Scientist: The target is a YopX family protein from Clostridium.

Target sequence: MRGVKFKIWDKTRNKWLTSNCGQFLLNQNGDLVFHQEGLNPLEEVKSVIDYEIVRDTGLKDKYGKAIYEGDIIQCMVNDNSIKGEEAYVLGKEGFGLEHIKKVVNYKIEFWNSLYNYGYRVRNGKANFMITQGALNTMNAKKIGNIYENPRLLKGDVE

Starting binder: MDKELLKRSEKAHERALARLKRFLKQLQGPAQLGDEEQIRDYRRMIRNVERGLKKVRERMAAQ

Folding the sequences together gives this model.
Amino acid sequence: MRGVKFKIWDKTRNKWLTSNCGQFLLNQNGDLVFHQEGLNPLEEVKSVIDYEIVRDTGLKDKYGKAIYEGDIIQCMVNDNSIKGEEAYVLGKEGFGLEHIKKVVNYKIEFWNSLYNYGYRVRNGKANFMITQGALNTMNAKKIGNIYENPRLLKGDVE
Amino acid sequence: MDKELLKRSEKAHERALARLKRFLKQLQGPAQLGDEEQIRDYRRMIRNVERGLKKVRERMAAQ
């Protein structure tokens, strides 16, 4: 059975919320509860932890890894800034300009507006709606997420 | 031989080289974005531009 996958970010401790001794469940009201074998009733997580549900987008990176909300993907996109004498030099060496790429890191986010509904990528002011096909064309690779690696979005993390 | 044209050519080669090396560094960075074939292609392009730059500089020195 294929189900909707999610992860839980603990906003209080700044780490992923996991457990060896029980499991986290979403009830019919969408509340996160914790179930531990031999205990009843279930404990509501929101009463003790400030958390965020991080959903699987249904999109995959170039290696088939699942992309979750807030994930950071590294994409190769055309570098349209190449012009003039530099373009001439590259063309003289037999290299077509459509092969000149640049690397941009984007975060994945859900977007709902008057004209758009779905997932988009974002880096500062640059954003656009995406599909799996677009991700494949850009050779997208999951490199981190905004929770653990916010600096990756600026493109100069070392 | 036009010295101004050679200087412009040298600068254009240097800019192209810087761009190619910057992208190659990103391909080989911690995320290892590029595959082996793409890295090889960019290294080949860098060698070709370096060869062109050397020829331009040799012509400038012969002035």

All structures and outcomes here are computed, not measured, and real binding may differ.

The first candidate is R8A/F23Q/M45R. What do those binder residues touch beforehand?

Colleague: R8 forms a salt bridge with target E85, F23 lies against target M76 and K101 to V103, and M45 meets target F95. The result is a predicted loss, with no reliable placement of the binder. Making two hydrophobic contacts polar may be responsible.

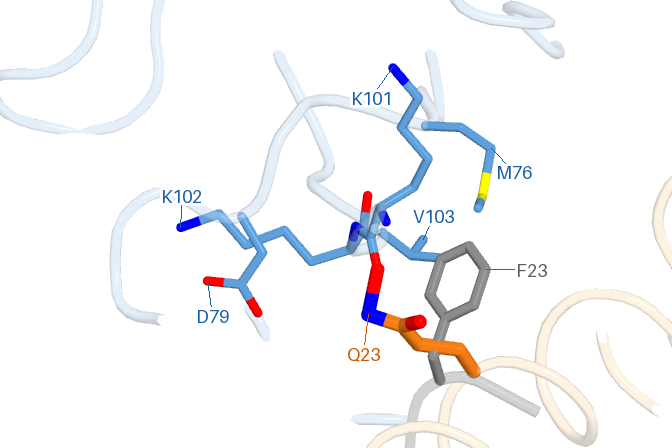
Binder F23Q (old side chain gray, new orange) is shown with target M76, D79 and K101 to V103 (blue). In every panel, a dashed line is a polar contact in that particular model; some don't hold up in repeat predictions, and the text doesn't count them.

Scientist: What about F23V/M45F, at those same hydrophobic contacts?

Colleague: It scores about level, so the starting design remains the template, the best so far. V23 only grazes target K101, while F45 rests on target G94. A ring at position 23 seems dispensable, unless F45 compensates.

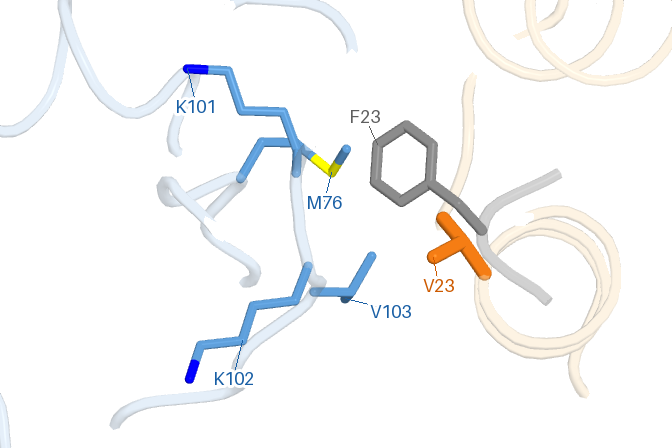
Binder F23V is shown with target M76 and K101 to V103.

Scientist: And R8E/Y42I?

Colleague: R8 pairs with target E85, and Y42 hydrogen-bonds to the target backbone at H99 and K101. The predicted effect is neutral, and the template stays. E8 and I42 merely brush target E85 and H99, respectively, suggesting neither original interaction is essential.

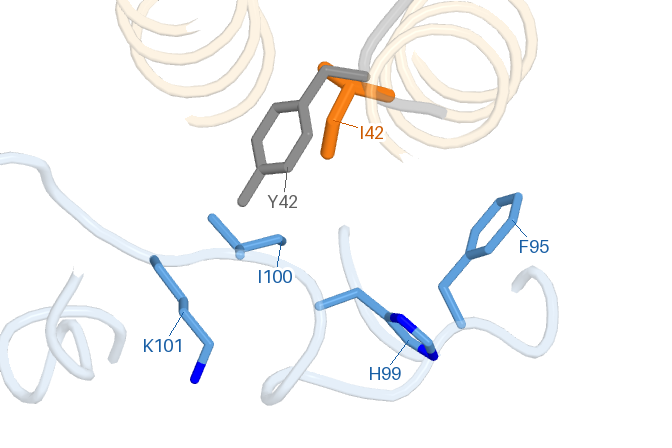
Binder Y42I is shown with target F95 and H99 to K101.

Scientist: How does A16P/F23A/L33M fare?

Colleague: A16 touches target L90, while F23 and L33 share target M76 and V103. This scores below the template, and its placement is uncertain. Proline may disrupt the first helix, since it cannot donate a backbone hydrogen bond.

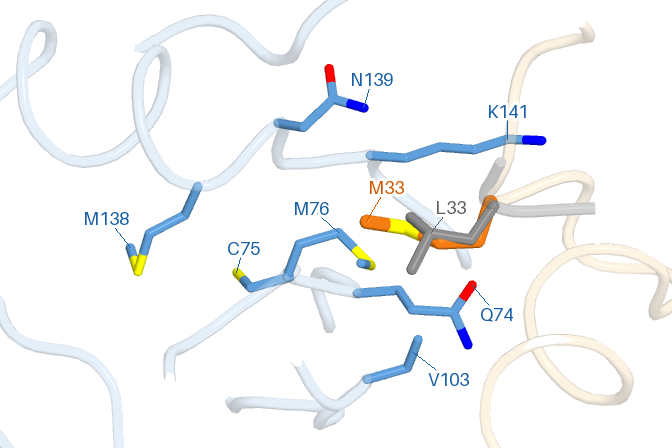
Binder L33M is shown with target Q74, M76 and V103.

Scientist: And A31P/G52V?

Colleague: In the binder's loop, A31 makes a backbone hydrogen bond to target K141; G52, in the second helix, has no steady partner. The predicted effect is negative. No dependable complex emerges, so distortion of the loop is only a guess.

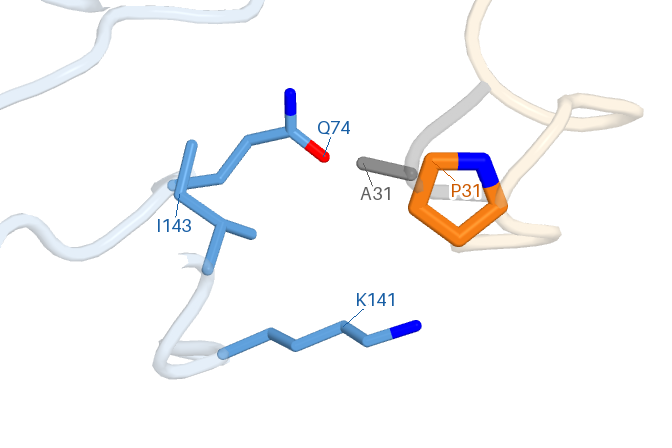
Binder A31P is shown with target Q74, K141 and I143.

Scientist: What happens with Q32E/Q38M?

Colleague: Q32 has no lasting contact, and Q38 skims target M76. The pair gives a predicted gain and becomes the template. The E32 backbone hydrogen-bonds to target K62, and M38 settles against target M76. Negative charge near lysines and better hydrophobic contact could both contribute.

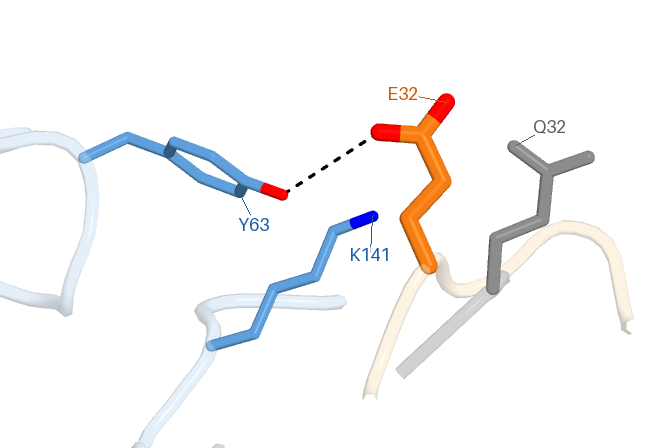
Binder Q32E is shown with target Y63 and K141.

Scientist: What of R8M/A16D, where the binder meets target E85 and L90?

Colleague: That is a large predicted loss, with no trustworthy placement. Since R8 was replaceable earlier, suspicion falls on D16, which would put a charge against target L90 and near acidic E86.

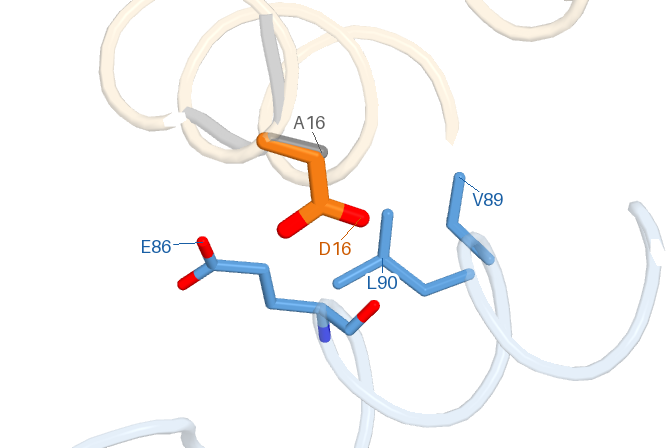
Binder A16D is overlaid on the earlier pose, with target E86, V89 and L90.

Scientist: And R15M/L33P?

Colleague: In this template, R15 pairs with target E85. L33 touches target Q74 and V103, and its backbone bonds to target K62 and N139. The candidate scores above the template and replaces it. M15 meets target E86, while P33 has no steady contact. The binder shifts, bringing E32 against target Y63 and D35 into a salt bridge with target K62, perhaps because proline reshapes the loop.

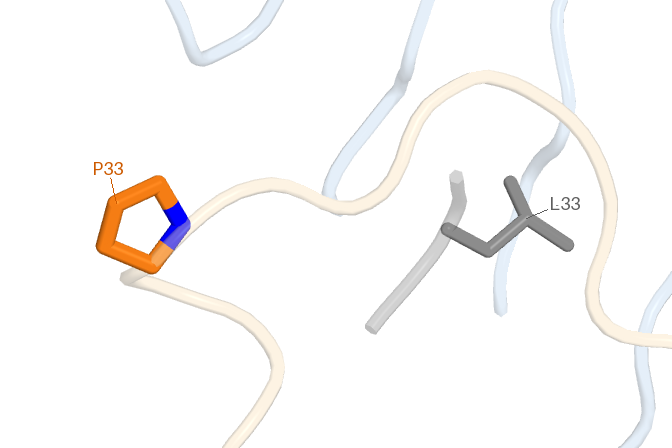
Binder L33P is shown with the old binder overlaid on the new pose and no target residue close enough to draw.

Scientist: How about M15R/Q28E/E32F?

Colleague: M15 touches target E86, Q28 hydrogen-bonds to target Q74, N105 and K141, and E32 engages target Y63 and K65. A predicted loss follows. The binder moves: R15 keeps only faint contacts, E28 disengages, and F32 lies on target Q74 and M76. The D35 salt bridge also disappears, so lost polar interactions are a plausible cause.

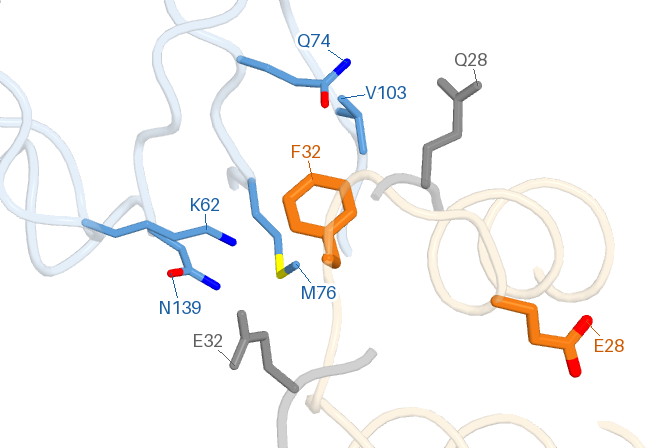
Binder Q28E/E32F is shown with target K62, Q74 and M76, the old binder overlaid on the new pose.

Scientist: What does L5G/G29A/R40A do?

Colleague: Of these, only G29 reaches the target, lightly, at K141 and I143. The predicted effect is positive, and all three replacements join the template. None makes a steady contact, so the cause is unclear. Elsewhere, H13 bonds to target E93 and E32 pairs with target K141, while R8 leaves target E85.

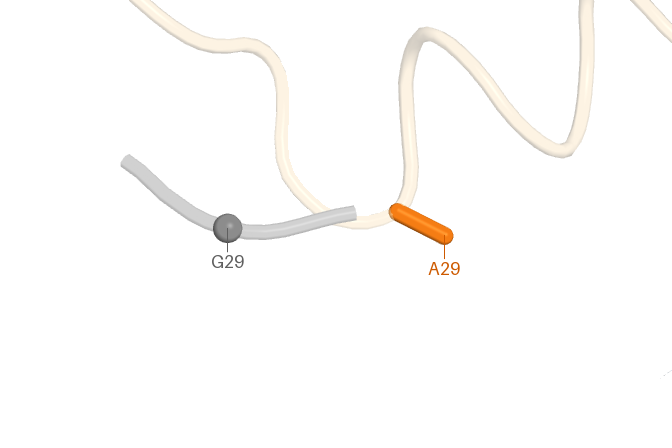
Binder G29A is shown with the old binder overlaid on the new pose and no target residue within drawing range.

Scientist: And L20F/E32L/N48H?

Colleague: L20 touches target L90, E32 bonds to target K62, Y63 and K141, and N48 bonds to target E93. This scores far below the template. In a shifted pose, F20 adds target F95 and I100, L32 meets target K141 and I143, and H48 adds target F95. However, the E32 salt bridges vanish, and binder D41, R44 and M45 lose contacts at target G94 and F95. The added bulk apparently cannot compensate.

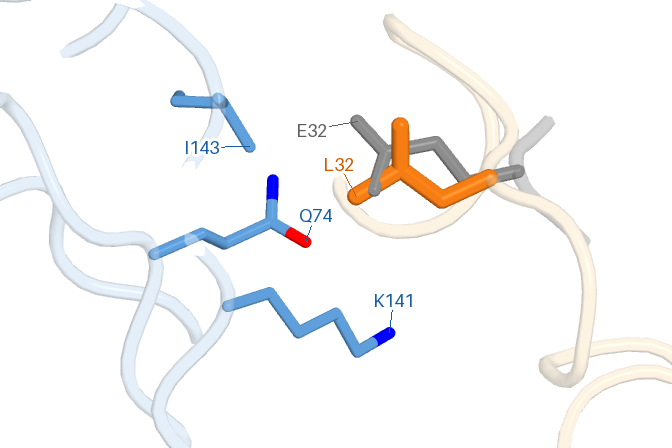
Binder E32L is shown with target Q74, K141 and I143, the old binder overlaid on the new pose.

Scientist: What about Q28E/P30F?

Colleague: Neither position holds a steady contact in the template. The predicted effect is negative. E28 stays unengaged, and F30 just grazes target Q74 and K141. The cost may be indirect, as H13, R19 and M38 lose contact with target E93, I100 and M76, respectively.

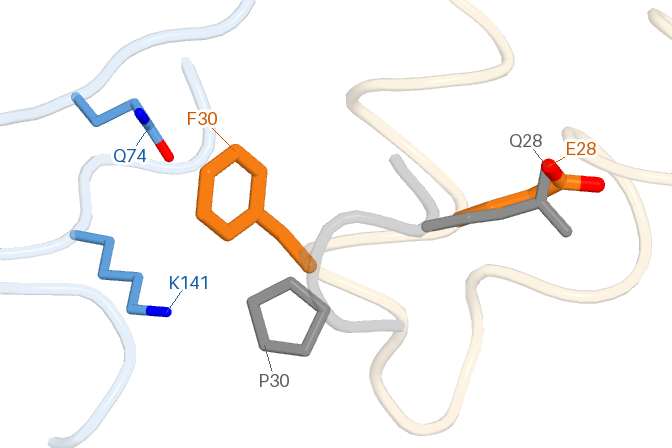
Binder Q28E/P30F is shown with target Q74 and K141.

Scientist: And A12F/E32R?

Colleague: A12 sits against target E85, and E32 pairs with target K62 and K141. The predicted loss is large. F12 touches target E85 and E86, and R32 lies against target K141, while the helices lose contacts with target L90 and F95. Charge repulsion and crowding may both matter.

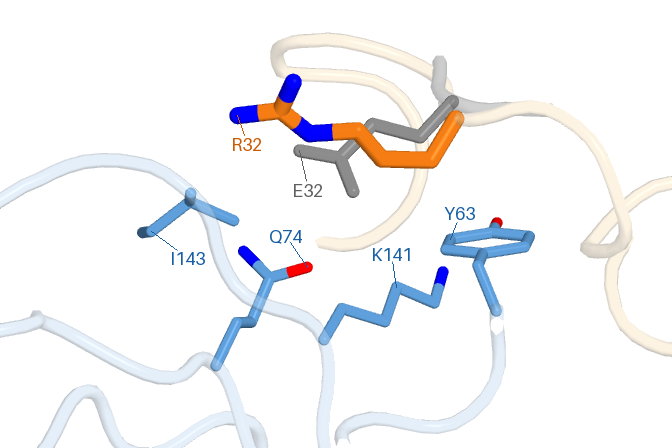
Binder E32R is shown with target Y63, Q74 and K141, the old binder overlaid on the new pose.

Scientist: How does M15R/F23D/P30F compare?

Colleague: M15 meets target E86, F23 covers target M76 and K101 to V103, and P30 is unengaged. It brings a predicted gain and is carried forward. The binder shifts, with R15 still at target E86. D23 hydrogen-bonds to the backbone of target V103, while F30 nestles against target I143 and L152 and makes a backbone bond to target K141. P30F also appeared in a losing candidate, so its value probably depends on the accompanying replacements.

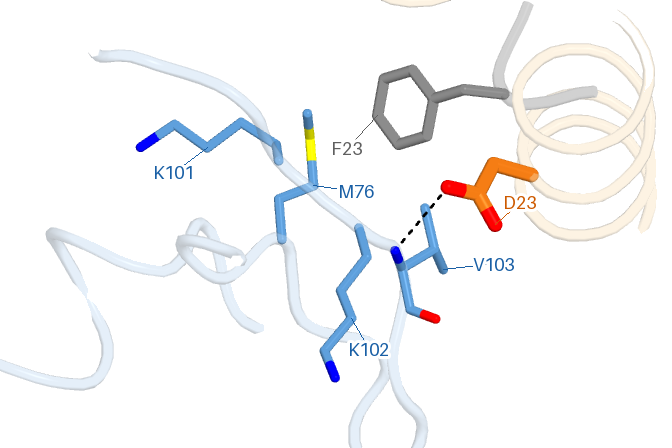
Binder F23D is shown with target M76 and K101 to V103.

Scientist: What about E32F/A40R?

Colleague: E32 now touches target Y63 and pairs with target K65; A40 has no regular partner. The predicted effect is strongly negative, and the binder's position is unresolved. Earlier templates carried R40, so losing the glutamate is the likelier cause.

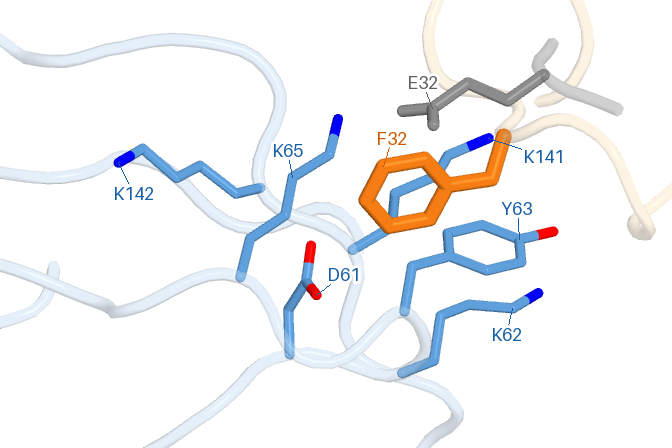
Binder E32F is overlaid on the earlier pose, with target K62, Y63, K65 and K141.

Scientist: And A12L/A16S?

Colleague: A12 rests on target E85 and E86, and A16 on target V89 and L90. It scores far below the template. L12 adds target V89, but S16 trades its hydrophobic contacts for a hydrogen bond to target E86, and R19 lets go of target L90 and K101. This close fit probably suits small nonpolar side chains.

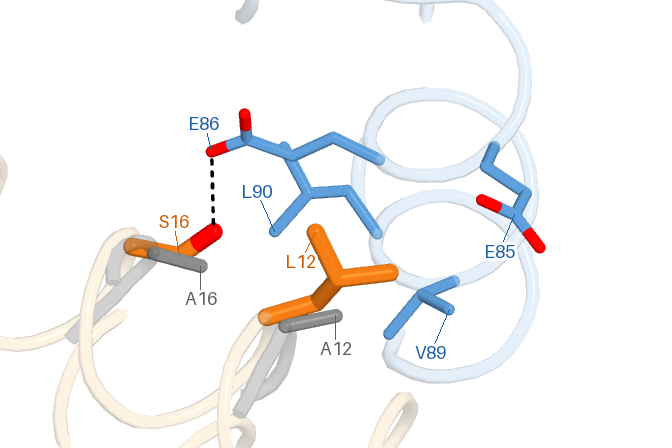
Binder A12L/A16S is shown with target E85, E86, V89 and L90.

Scientist: Which design is best overall?

Colleague: The one carrying L5G/F23D/G29A/P30F/Q32E/L33P/Q38M/R40A, with position 15 back to arginine. It scores far above the start, and its interface is confidently predicted.

Final binder: MDKEGLKRSEKAHERALARLKRDLKQLQAFAEPGDEEMIADYRRMIRNVERGLKKVRERMAAQ

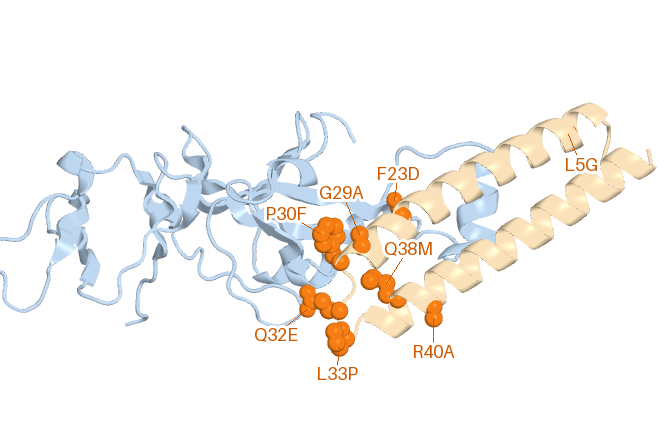
The final complex shows the target in pale blue, the binder in pale orange and the changed side chains as orange spheres.

Scientist: So what does this target want from a binder?

Colleague: The predictions favor acidic binder residues at 32 and 35, facing target Y63 and the lysines K62, K65 and K141. They also favor alanines at 12 and 16, close against the target helix. Binder L20, M38, Y42, M45 and V49 supply hydrophobic cover for target M76, V89, L90 and F95, while H13, R19 and N48 add polar bonds to target D79 and E93. In combination, aspartate at 23 suits the target strand at V103, and phenylalanine at 30 suits target I143 and L152.

The predictions argue against hydrophobic or positive residues at binder position 32, bulk at 12, and proline or polar residues at 16. Since no replacement appears alone, each of these preferences remains an inference.